Designing a minibinder against pyocin activator protein PrtN

Our target is pyocin activator protein PrtN from Rhodobacterales: MNTAIMMMAMYNAQAIIDSEKVAQDWFELSVGKFHEKIRAGQIKLPLVLIEEESQKCAKGIHLIDFADYIDARHAAEKELKLMGH

We start from this minibinder: MEEAFKYLEEIMELFEKYSDKLYEENKEAFEEFKEVLEDVDEDMEEEVENFLKNTAEEIKESLGDEEELEEIFKKIVEFASMVWKKIMRKILKQ

Every structure and binding effect described here is a computational prediction, not a measurement.

Carrying W84F/K85R, the binder is predicted to bind like the start, which remains our working design. Both changes sit on helix 4. The smaller ring loses target T3, M10 and W26 but reaches H74, while the arginine forms a salt bridge with target D25. Losses and gains may cancel.

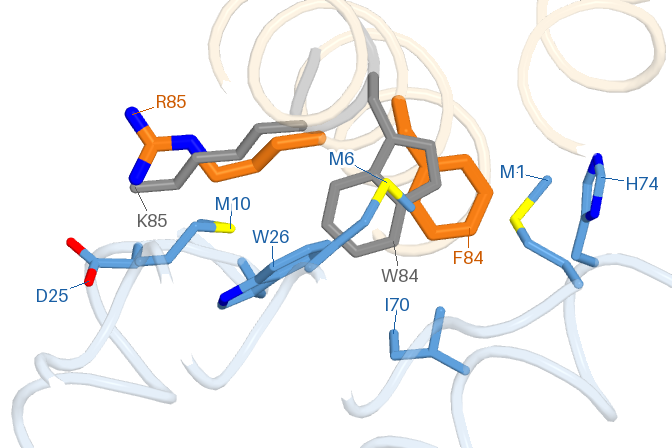
W84F/K85R near target M6, D25 and W26, with old side chains gray, new ones orange and target residues blue. Each close-up shows one of several predicted models, with close polar atoms joined by dashes; a bond that most other predictions lack is treated as absent in the text.

What happens to predicted binding with E32F/R89I is that it stays put. On helix 2, phenylalanine adds target M6 to its contact with M1. On helix 4, isoleucine gives up arginine's bonds to target D25 and E28, perhaps offsetting that extra packing. We keep neither.

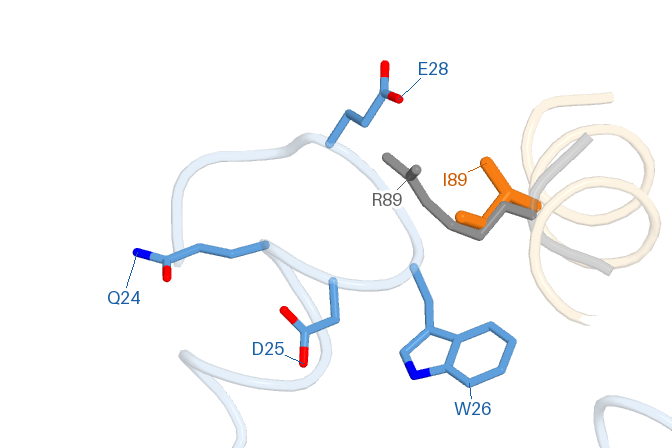
R89I beside target D25, W26 and E28.

The A29Y/K93N variant is expected to gain affinity, and becomes the working design. On helix 2, alanine has no lasting contact, whereas tyrosine lies against target I5, M6 and A9, a nonpolar patch suited to a ring. Asparagine trades a salt bridge with target E28 for a hydrogen bond to the target's W26 backbone. Either change could be responsible.

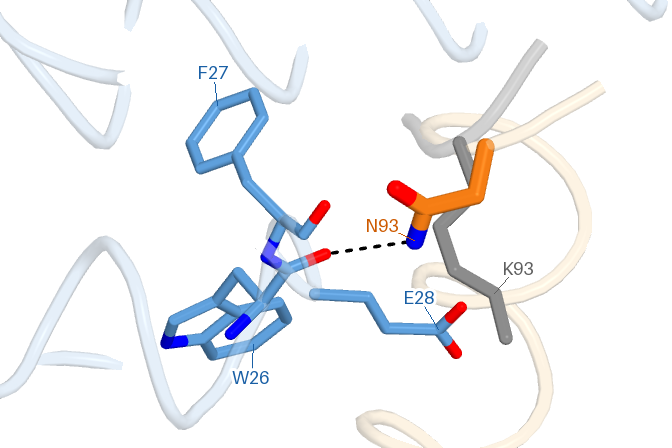
K93N beside target W26, F27 and E28.

Carrying E32P/R89P, the binder is predicted to bind far worse, and cannot be reliably placed on the target. We remove a glutamate touching target N2, I5 and M6, and an arginine bonded to target Q24, D25 and E28. Proline lacks the backbone hydrogen a helix needs, so both helices may suffer.

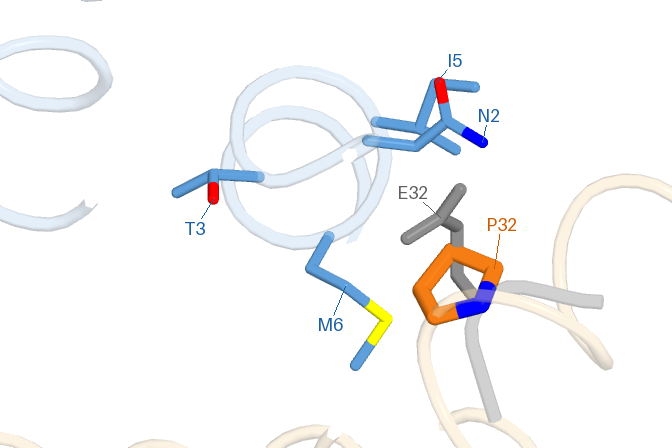
E32P with target N2, I5 and M6.

With M88N/I91V, computed binding goes up, and we carry both forward. On helix 4, asparagine gives up methionine's contact with target I70 but hydrogen-bonds to target H74. Valine keeps the backbone bond to target R73 and touches H74 instead of E77. The new polar bond may help, though neither change is tested alone.

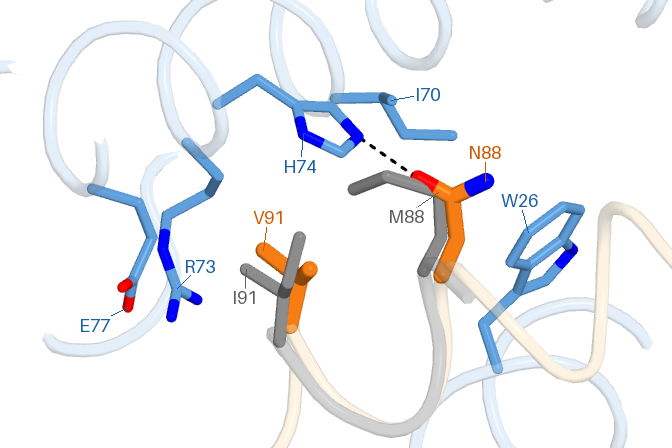
M88N/I91V among target W26, I70, R73, H74 and E77.

The E35D/V91L variant should, by prediction, keep the affinity of the working design, which stands. Aspartate on helix 2 preserves glutamate's hydrogen bond to the target's M1 backbone, and leucine adds target E77 to valine's contacts. These conservative changes seem to be tolerated.

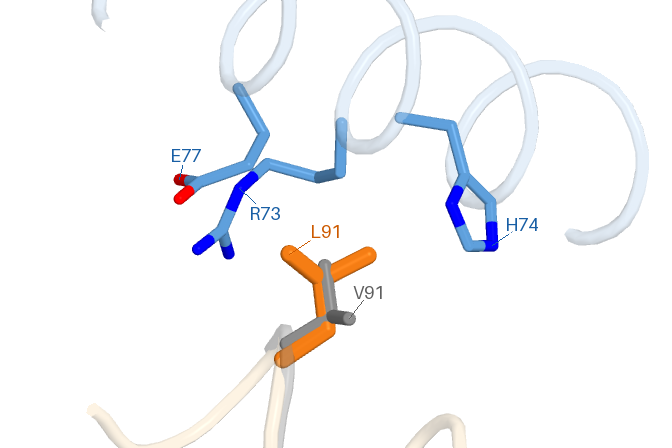
V91L beside target R73, H74 and E77.

Carrying K85V/V91N, the binder is modelled to bind worse. Valine loses lysine's contact and salt bridge with target D25. Asparagine keeps the backbone bond to target R73 but no longer rests against that residue or H74, and the binder's N88 loses its hydrogen bond. Any of these losses could matter.

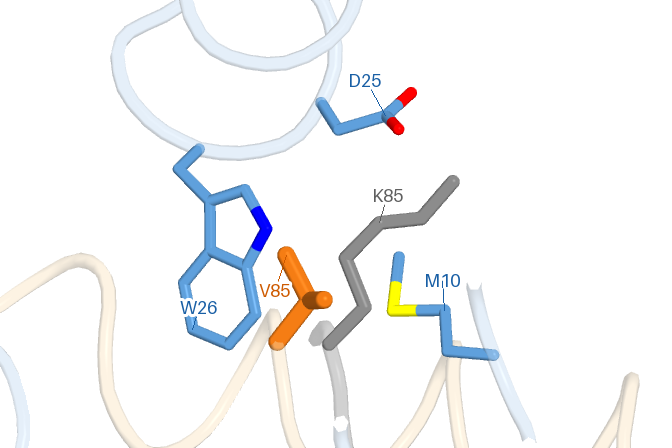
K85V beside target M10, D25 and W26.

What happens to predicted binding with E32S/W84L is that it goes down. Serine retains only target M6 of glutamate's partners. Tryptophan spans target T3, M6, M7, M10, W26 and I70, whereas leucine misses M7, M10 and I70. It is probably too small for this broad, greasy surface.

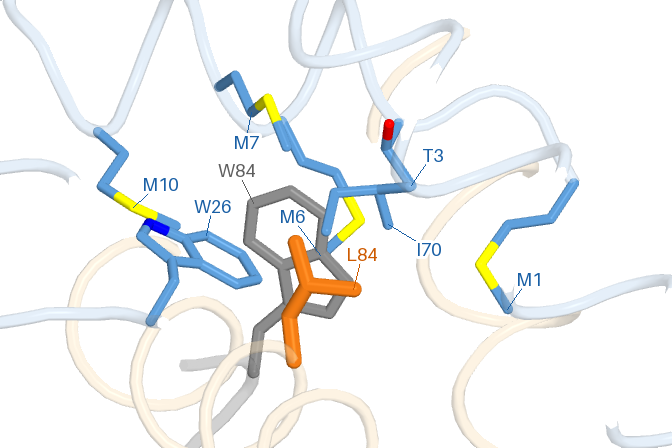
W84L among target M6, M7, M10, W26 and I70.

The E28R/W84S variant is expected to lose a great deal of affinity, and gives no trustworthy bound structure. The binder's E28, on helix 2, only grazes target I5 beforehand. The likelier cause is therefore replacing the large tryptophan with a small polar serine, although the charge reversal may contribute.

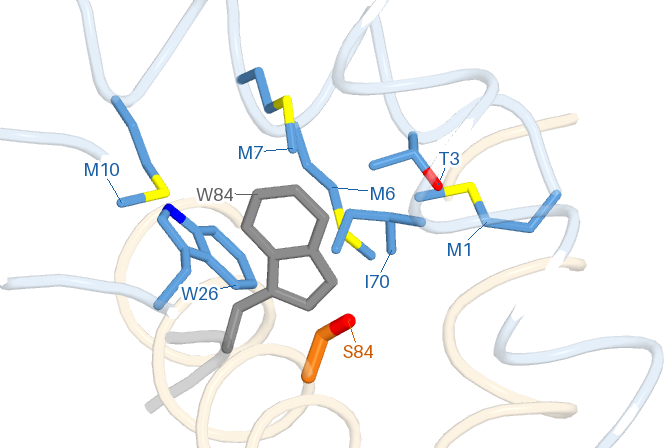
W84S with target M6, M7, M10, W26 and I70.

Carrying S81V/R89L, the binder is predicted to bind far worse. Valine on helix 4 adds target A9 to serine's contact with M10, but leucine loses the salt bridge to target E28, and helix 2 sheds contacts with target I5 and M6. We have seen that bridge go without a net penalty, so crowding by valine may play a part.

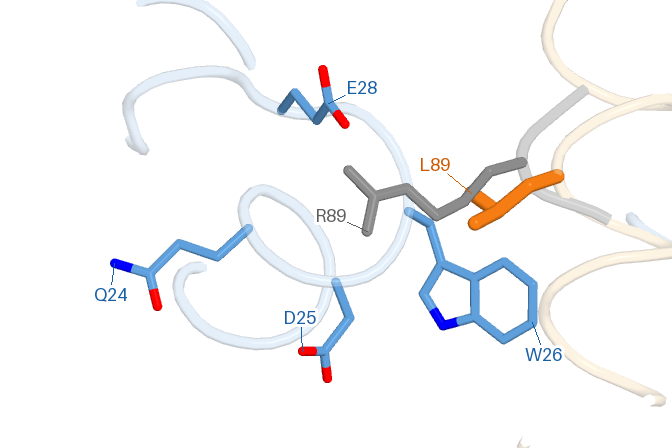
R89L beside target D25, W26 and E28.

With V77W/K85Y, computed binding drops sharply, leaving no dependable complex to inspect. In the working design, valine on helix 4 touches target A9 and lysine pairs with target D25. Two bulky rings may simply not fit there.

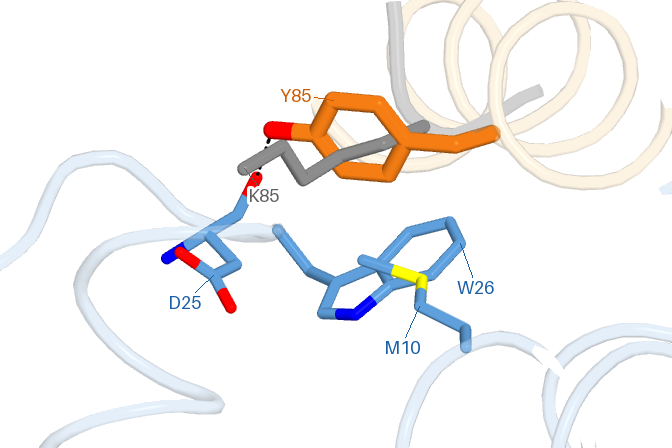
K85Y with target M10, D25 and W26.

The E32S/N88M variant is predicted to gain affinity, and becomes the working design. Serine touches less than glutamate but keeps the bond to the target's N2 backbone, and the binder's E28 now bonds to that residue too. Methionine returns, trading the hydrogen bond to target H74 for packing against it and I70. Since E32S also appears in a losing pair and M88N in a winning one, context seems to matter.

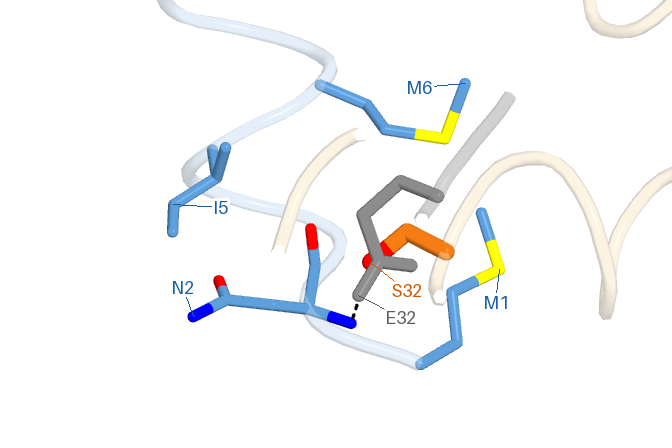
E32S beside target M1, N2, I5 and M6.

Carrying W84Y/Q94Y, the binder is modelled to bind far worse. Tyrosine at 84 hydrogen-bonds to target T3 but loses M7, and helix 2 loses its bonds to target N2. Position 94, at the binder's tail, hardly meets the target before or after, so suspicion falls mainly on replacing tryptophan.

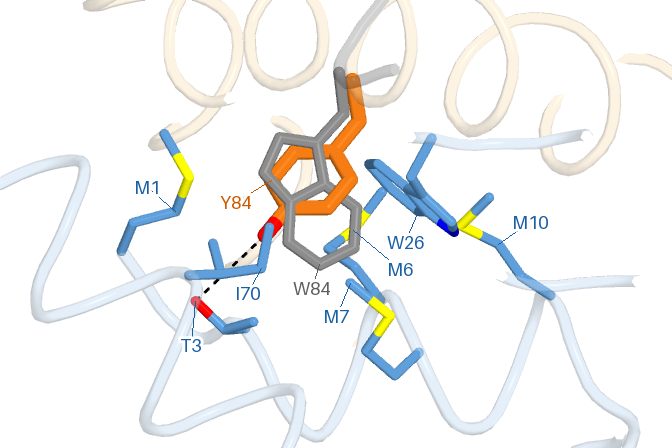
W84Y among target T3, M6, M7 and W26.

What happens to predicted binding with E28N/Q94D is that it falls. The shorter asparagine still touches target I5 but loses the hydrogen bond to target N2. Aspartate puts a negative charge near target E77, where repulsion is plausible.

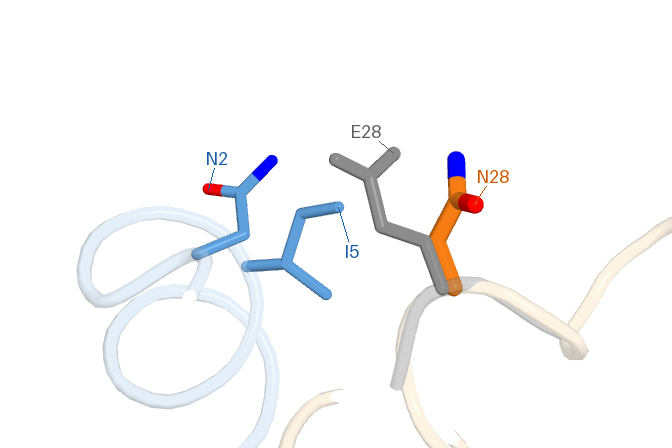
E28N beside target N2 and I5.

The E28A/R89I variant is expected to lose affinity. Alanine gives up the bond to target N2, and isoleucine keeps target W26 but loses arginine's bonds to the Q24 and D25 backbone. These nonpolar side chains cannot supply hydrogen bonds, which probably explains the decline.

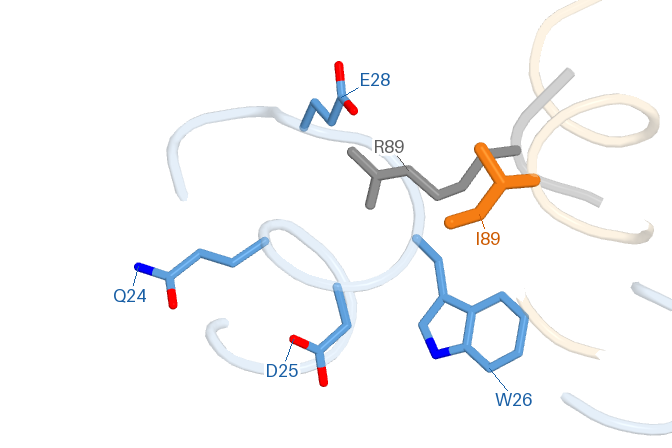
R89I beside target Q24, D25, W26 and E28.

Carrying K85I/V91I, the binder is predicted to bind better, and we keep both. Isoleucine at 85 gives up the salt bridge yet still lies against target M10, D25 and W26, whereas valine there misses D25. Isoleucine at 91 adds target H74 to R73 and E77. Better nonpolar packing may outweigh the lost charge pair.

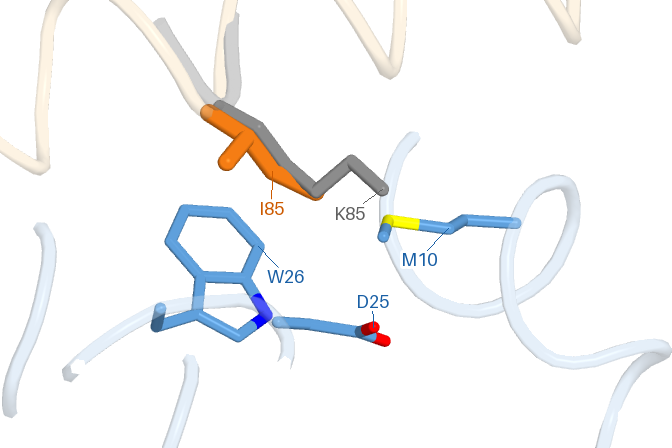
K85I beside target M10, D25 and W26.

With E35K/S81D, computed binding goes down. Lysine still touches target M1 but loses glutamate's hydrogen bond to its backbone. Aspartate, like serine, sits against target M10, and a charge beside that nonpolar side chain is probably costly.

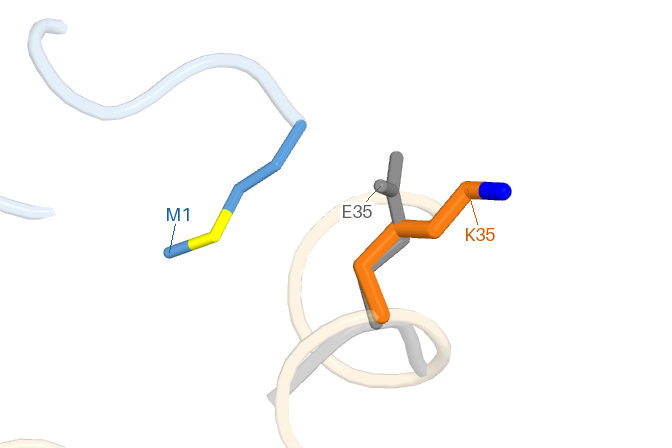
E35K beside target M1.

The S32F/N93Y variant is predicted to lose much affinity. Tyrosine engages target F27 and E28, which asparagine by now only brushes. But phenylalanine loses serine's bond to the target's N2 backbone, and the binder's E28 loses target N2 and I5. The ring may disturb this arrangement, though it seems tolerated in the starting design.

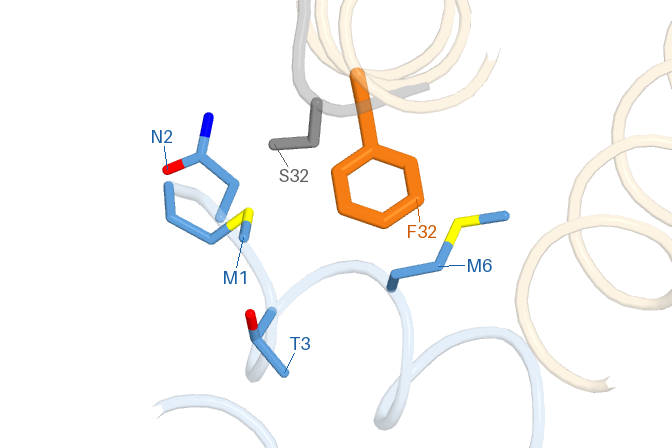
S32F beside target M1, N2, T3 and M6.

Our best design overall is the one reached with K85I/V91I. It differs from the start by A29Y/E32S/K85I/K93N and is predicted to bind far better, with a confidently modelled interface.

Here is its sequence: MEEAFKYLEEIMELFEKYSDKLYEENKEYFESFKEVLEDVDEDMEEEVENFLKNTAEEIKESLGDEEELEEIFKKIVEFASMVWIKIMRKILNQ

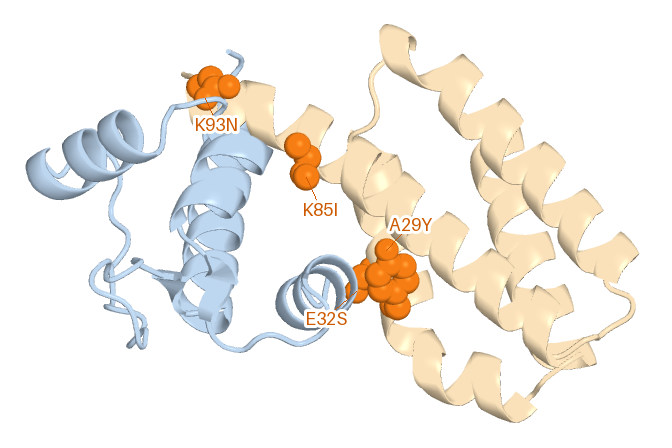
The final complex, with the target pale blue, the binder pale orange and side chains that differ from the start as orange spheres.

So what does this target want? Changes come in pairs, so single positions remain inferences. On binder helix 4, the predictions favor tryptophan at 84 against the target's methionines and W26, supported by nonpolar I85, M88, I91 and L92. They also favor arginine at 89 for the target's D25 backbone and E28.

On binder helix 2, they favor tyrosine at 29 over target I5, M6 and A9, with the binder's E28, a small S32 and E35 hydrogen-bonding to target M1 and N2, and its D39 to target H74. They argue against proline in these helices, a small residue at 84, bulky rings at both 77 and 85, valine or aspartate at 81, and a negative charge at 94.